# Minibinder swaps against a putative Se/S carrier protein-like domain

A phenylalanine, next to a histidine on a target helix, gave this site its most distinctive feature. The target was a putative Se/S carrier protein-like domain-containing protein from Oscillospiraceae, and the binder was a helical minibinder of 92 residues. All structures and binding changes here were computed by a model, and none was measured.

Target sequence: METYIATFFSHFGAVRFGRQLREAGIDCALMPVPRQVSSSCGTCVRFTAKPPPPLPAEGDWECLFCQVGNSYMELQSNL

Starting binder: SVFRRLLLQLMELLEIFFNHIGMAYEQLEAELERFARKGDDDAVALAAEGMGDMIKNVAEENPDDPKLKKIHEEYDRAFKELKADYERKKRQ

Co-folded model of the target and the binder:
Amino acid sequence: METYIATFFSHFGAVRFGRQLREAGIDCALMPVPRQVSSSCGTCVRFTAKPPPPLPAEGDWECLFCQVGNSYMELQSNL
Amino acid sequence: SVFRRLLLQLMELLEIFFNHIGMAYEQLEAELERFARKGDDDAVALAAEGMGDMIKNVAEENPDDPKLKKIHEEYDRAFKELKADYERKKRQ
């Protein structure tokens, strides 16, 4: 089990992904984006899952990070 | 209107919340204002609900911070009034 953070271009993107994860039974929370992470929107989704992490079905996500200690490692970008 | 007044109250609470945790919120504010200008009350209510969830999650993770508890309680109260007004108007 790993902890991930997904960032989005808009608040609605975060809301939609949170819904997707809950429907899949994946533990998640809408959170302020951590200070260590740069994002277009101030809302992210933090979730815990076995690797590999699911991606948002909608194409409005920005970046995906894995939490490593007190830091975040970028796994993928949707530029 | 009652909906607009409650939305402005929610936006003030969001500003207080983000100032308290030391983070900017102008993108979130702009998103809410954009949907409010369009008259899209469904989008406004959904966005405000998600922001309330975020405040709740932060307050729950910081139970020793009484200001976060107060912000959460005030936001939740105002949002419930906004939602009740929104749902009453849909029945008309």

The phenylalanine was target F12, which with H11 faced binder helices 2 and 3. A second patch lay on the target strand carrying L30, M31 and P32. Each mutant was made from the template, meaning the best design so far, and compared with it. Swaps always refer to binder residues.

## 1. M23->K/F35->L

M23, in the loop after helix 1, lay against target P32 and V33, while F35 in helix 2 touched target F12. With both swaps introduced, the predicted verdict was essentially no change, so the template stayed. K23 still touched P32 and hydrogen-bonded to the V33 backbone, while L35 had no lasting contact. Either the differences were minor or they offset each other.

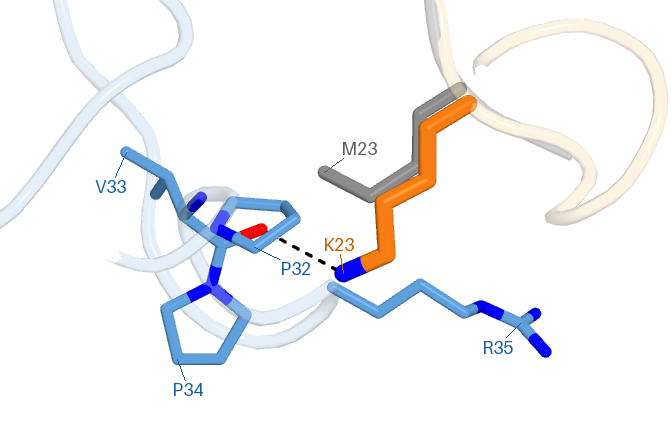
M23->K near target P32, V33, P34 and R35, with the old side chain gray, the new one orange and target residues blue. Only one of the repeated predictions is pictured each time, with dashes for its possible hydrogen bonds; a bond that most other predictions lack is treated as absent in the text.

## 2. I16->E/F18->L

In helix 1, I16 made no regular contact with the target and F18 only grazed target P32. The pair increased the binder's predicted affinity and became the template. Neither new residue held a contact, although binder M23 now reached target G42. The effect may have come through the binder's own packing, and neither swap could be credited alone.

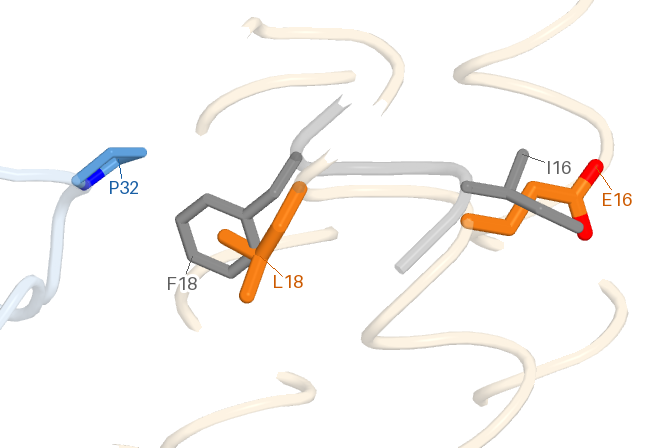
I16->E/F18->L, shown with target P32.

## 3. L10->S

L10 sat in helix 1, clear of the target. Against the template, L10->S was predicted to leave a poorer binder. S10 was also out of contact, but binder E31 lost its packing on target H11 and its bond to the F12 backbone, and binder L46 left F12. A small polar residue may have given the helical bundle less support than leucine.

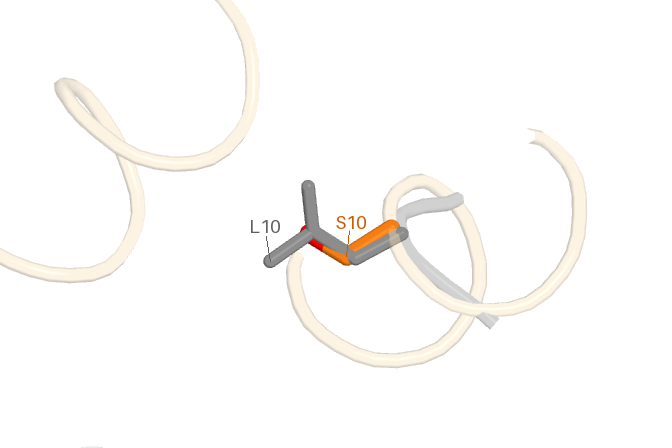
L10->S, with no target residue near enough to draw.

## 4. H72->Y

H72 in helix 4 had no steady partner on the target. What happened to predicted binding was that it stayed about level, and the swap was not kept. Y72 made no contact either, as might be expected for one ring replacing another outside the interface.

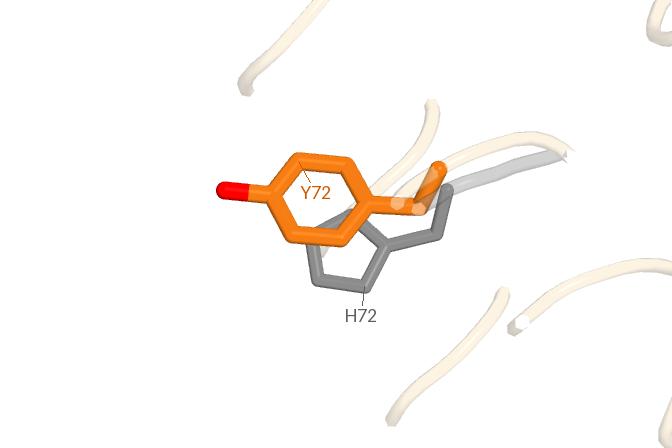
H72->Y, with no target residue in range.

## 5. M54->I

From helix 3, M54 nestled among target L30, M31, P32 and T43. The modelled interface with M54->I was far worse than the template's. I54 kept three of these partners but lost M31. Binder E31 also came away from target S10 and H11, while binder Y25 met target G42. A shorter, beta-branched side chain probably could not follow this surface as flexible methionine did.

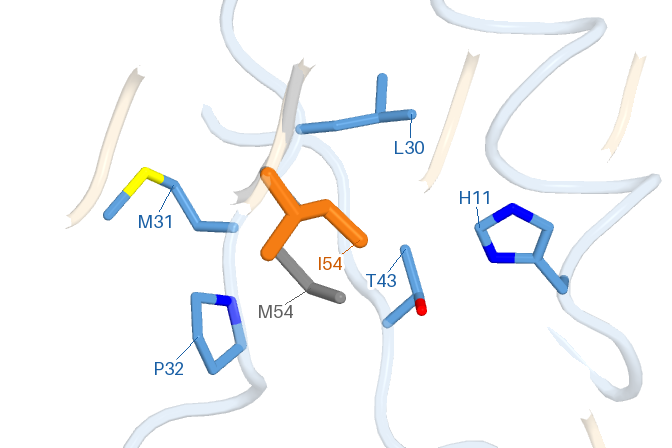
M54->I among target H11, L30, M31, P32 and T43.

## 6. L28->V/E61->Y

L28 in helix 2 rested on target H11, and E61 in helix 3 formed a salt bridge with target R46. Per the model, the pair probably lowered affinity a great deal. V28 scarcely reached H11. Y61 lay on target M31 and hydrogen-bonded to R46, but had no charge to offer it. Shortened reach, the missing salt bridge or both could have been responsible.

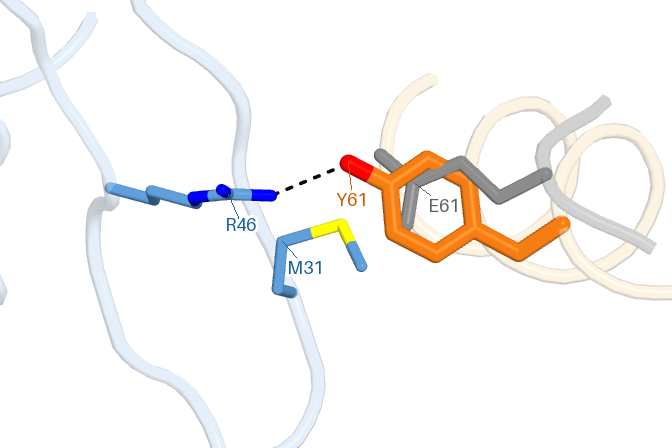
E61->Y beside target M31 and R46.

## 7. L46->K

L46 in helix 3 covered target F12 and V15. Once lysine was introduced, the predicted verdict was severe impairment. K46 held on to F12, lost V15 and brought a positive charge close to target R19. Repulsion and the loss of hydrophobic cover were the likely causes.

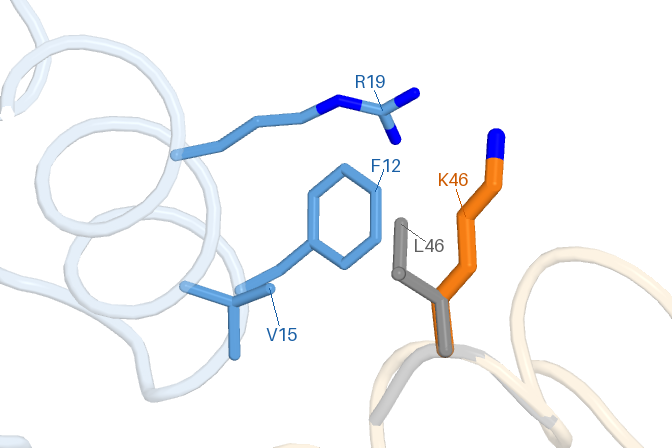
L46->K with target F12, V15 and R19.

## 8. A47->H/K70->E

A47 in helix 3 hydrogen-bonded through its backbone to target H11, whereas K70 in helix 4 had no target partner. This change decreased the binder's computed affinity. H47 kept the bond and added packing on target H11 and F12, and E70 stayed out of contact. Binder E31, however, lost its packing on target S10 and H11. The new ring may have crowded it, though K70->E was not tested separately.

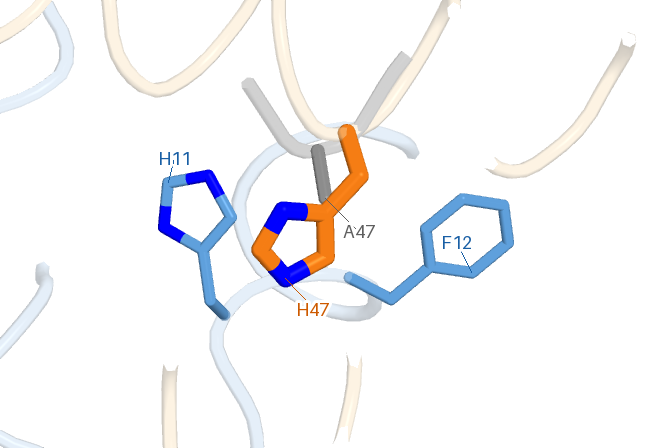
A47->H next to target H11 and F12.

## 9. F17->R

F17 in helix 1 leaned on target P32. Compared with the template, F17->R was predicted to make a much poorer binder. R17 found no stable contact, binder I21 and M23 both left P32, and M23 also left target G42. The phenyl ring probably organized a hydrophobic cluster around the proline, a role that charged arginine suited badly.

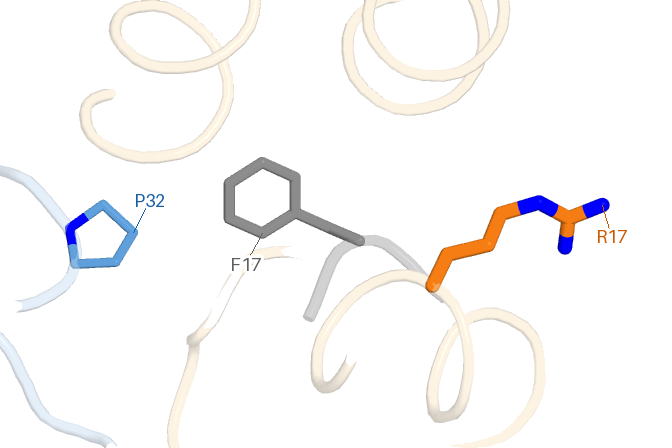
F17->R, shown with target P32.

## 10. A43->F/M51->L

In helix 3, A43 touched target F12 and M51 touched target H11. Predicted binding went down with these swaps. Both new residues kept the same partners, but binder M54 lost target T43. Extra bulk or altered shape may have shifted the helix, although the contacts did not show which swap mattered.

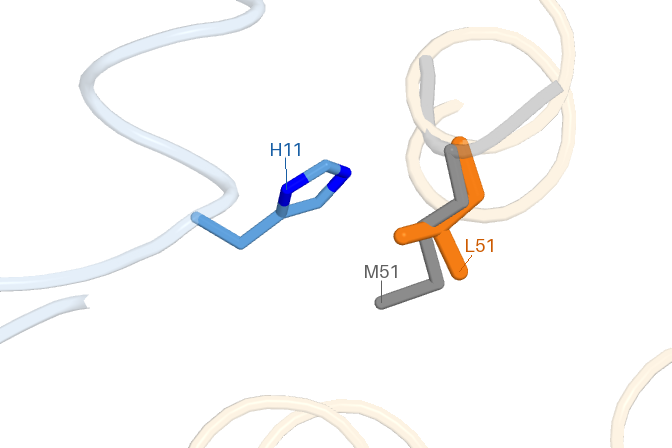
M51->L beside target H11.

## 11. E61->D

E61 supplied the negative charge opposite target R46. With aspartate there, the modelled interface was likely worse than the template's. D61 kept the salt bridge, while binder N57 gained target A29 and binder E31 lost target S10. Reaching R46 with a shorter side chain may have pulled the binder out of position, so charge alone seemed insufficient.

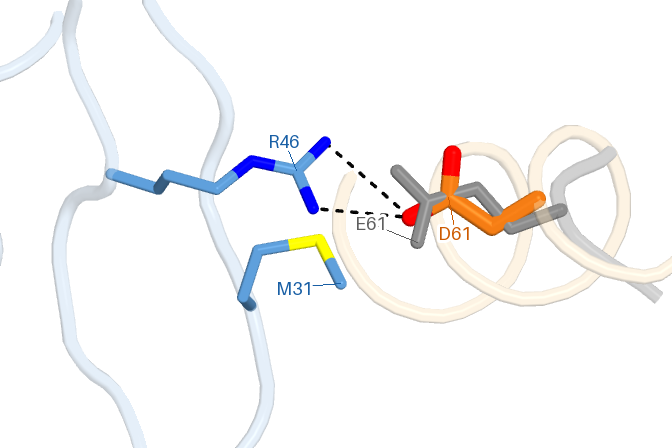
E61->D with target M31 and R46.

## 12. V58->P

V58 in helix 3 sat against target P32. According to the model, proline probably lowered affinity sharply. P58 only brushed P32, binder L46 lost target F12, and binder E31 lost target S10. Binder M23 and Y25 also rearranged around target C41 and G42. Proline lacks a backbone NH and probably distorted the helix that spanned both patches.

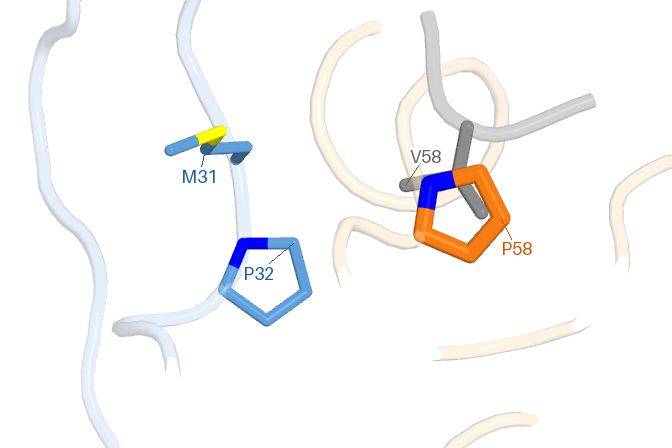
V58->P near target M31 and P32.

## 13. M54->Y

M54 bridged target L30, M31, P32 and T43. When tyrosine was introduced, the predicted verdict was impairment, though milder than with isoleucine. Y54 lost L30, and binder I21 left P32. Binder Y25 gained target G42 and a bond to the T43 backbone, which evidently did not compensate. Like isoleucine, the rigid ring seemed unable to match methionine's fit.

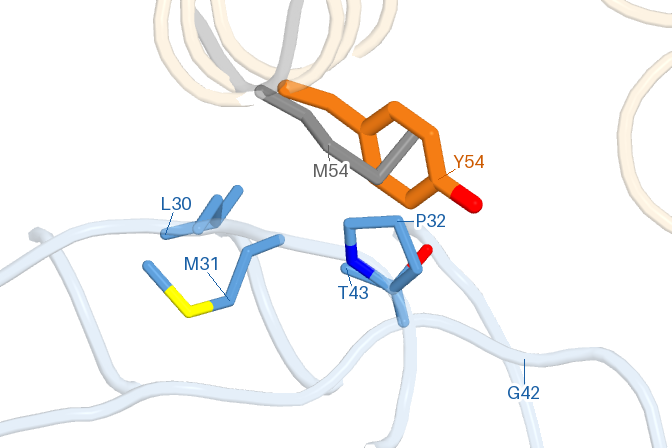
M54->Y among target L30, M31, P32, G42 and T43.

## 14. L46->G/A47->R

L46 lay over target F12 and V15, and the A47 backbone bonded to target H11. The double swap greatly decreased the binder's predicted affinity. The model could not place this mutant reliably, so no new contacts could be read. Glycine removes hydrophobic surface and weakens helices, while arginine adds bulk and charge, and either could have been disruptive.

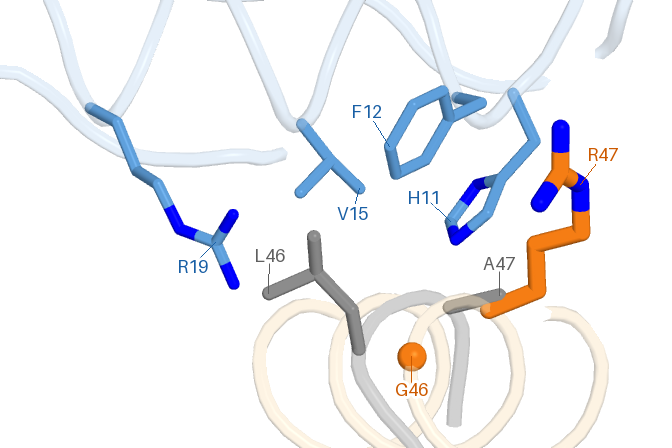
L46->G/A47->R with target H11, F12, V15 and R19.

## 15. I21->V/L28->F

I21 in helix 1 touched target P32, and L28 touched target H11. Set against the template, the mutant was predicted to be a poorer binder. V21 fell out of contact, while F28 reached both H11 and target G42. Lost cover on P32 may have outweighed that gain, or the ring may have fitted badly. The swaps were not separated.

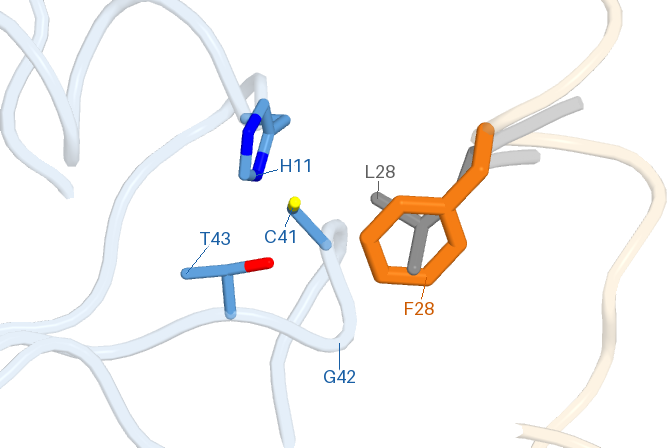
L28->F with target H11, C41, G42 and T43.

## 16. E31->V

E31 in helix 2 lay along target S10 and H11 and hydrogen-bonded to the backbone of target H11 and F12. With valine, computed binding fell. V31 touched F12 but made neither bond. Backbone NH groups at the start of a helix are good partners for a carboxylate, and nonpolar packing apparently could not replace that pairing.

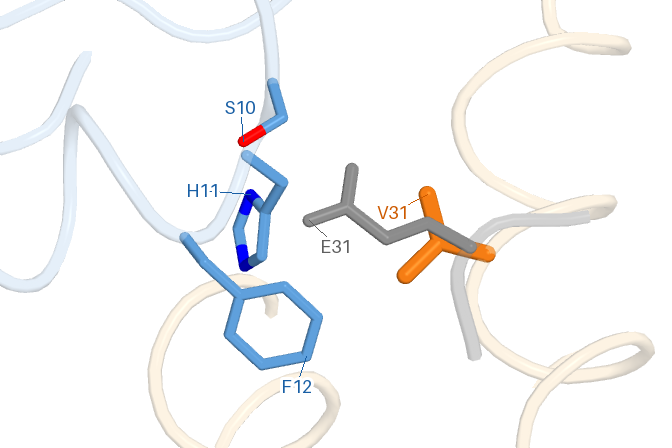
E31->V facing target S10, H11 and F12.

## 17. K67->E

K67 in helix 4 stood apart from the target. The modelled interface with K67->E was about equal to the template's, and the swap was dropped. E67 was likewise out of contact, so the charge reversal probably mattered little. A new bond from the backbone of binder G22 to target R35 brought no evident benefit.

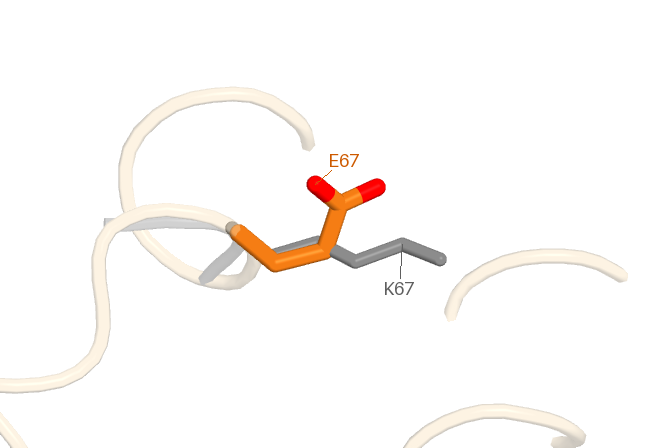
K67->E, with no target residue close enough to show.

## 18. A24->P

A24, in the loop leading to helix 2, had no regular target contact. Per the model, A24->P probably boosted affinity, and this mutant became the template. P24 made no contact itself. Binder Q27 gained a bond to the target F9 backbone and packing on H11, and binder E61 met target M31. Meanwhile, binder A47 lost its bond to H11 and M51 its packing there. Proline may have stiffened the loop in a shape that seated helix 2 better.

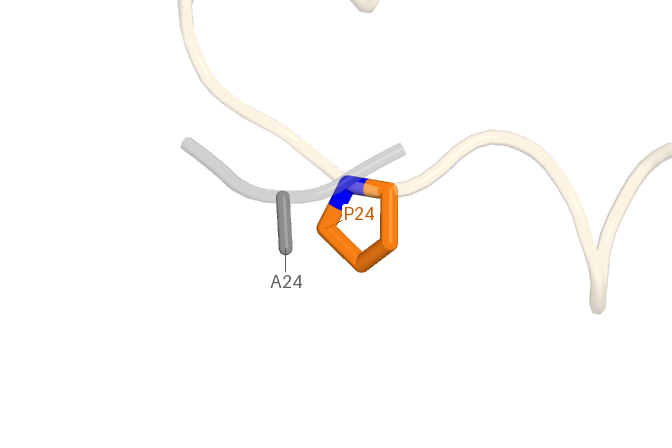
A24->P, with no target residue within drawing distance.

## 19. E31->R

E31 still lay on target S10 and H11 and bonded to the H11 and F12 backbone. With arginine introduced, the predicted verdict was severe impairment. R31 bonded to the target F9 backbone instead, binder Q27 lost F9 and H11, and binder A43 left F12. Like valine, arginine could not accept the glutamate's hydrogen bonds, and its positive charge probably made it still less suited to the start of a helix.

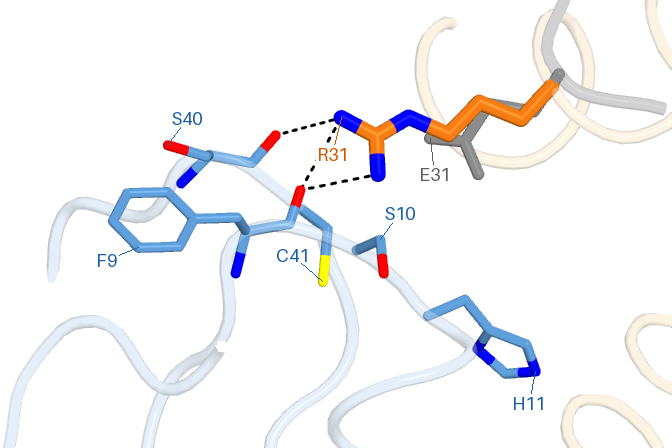
E31->R with target F9, S10, H11, S40 and C41, the old binder overlaid on the new pose.

## What the target wanted

The best design was mutant 18, carrying I16->E/F18->L/A24->P. It was predicted to bind far better than the starting binder, with a confidently modelled interface, although none of the new side chains held a target contact.

Final binder: SVFRRLLLQLMELLEEFLNHIGMPYEQLEAELERFARKGDDDAVALAAEGMGDMIKNVAEENPDDPKLKKIHEEYDRAFKELKADYERKKRQ

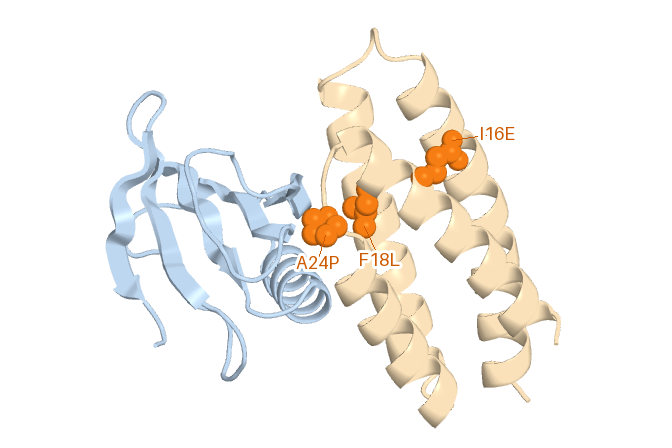
The final complex, with the target pale blue, the binder pale orange and side chains changed from the start as orange spheres.

At the target helix, the predictions favored glutamate at binder position 31, bonding to the H11 and F12 backbone, and hydrophobic leucine at 46, covering target F12, V15 and R19. Binder Q27 and L28 flanked target H11, while binder F35, A43 and A47 surrounded F12. Small residues looked safest at 43 and 47, although larger ones were tried only in double swaps.

At the target strand, the predictions favored flexible methionine at binder position 54, nonpolar I21 and V58 against target P32, and the full reach of glutamate at 61 for target R46. Binder N57 added a bond to the target L30 backbone. Binder L10 and F17 seemed worth keeping as hydrophobic support, even without direct contacts in the final model, as did proline in the loop at 24.

The predictions argued against positive charge at binder positions 17, 31 and 46, branched or aromatic replacements at 54, and proline within helix 3. Single swaps in helix 4 made little predicted difference.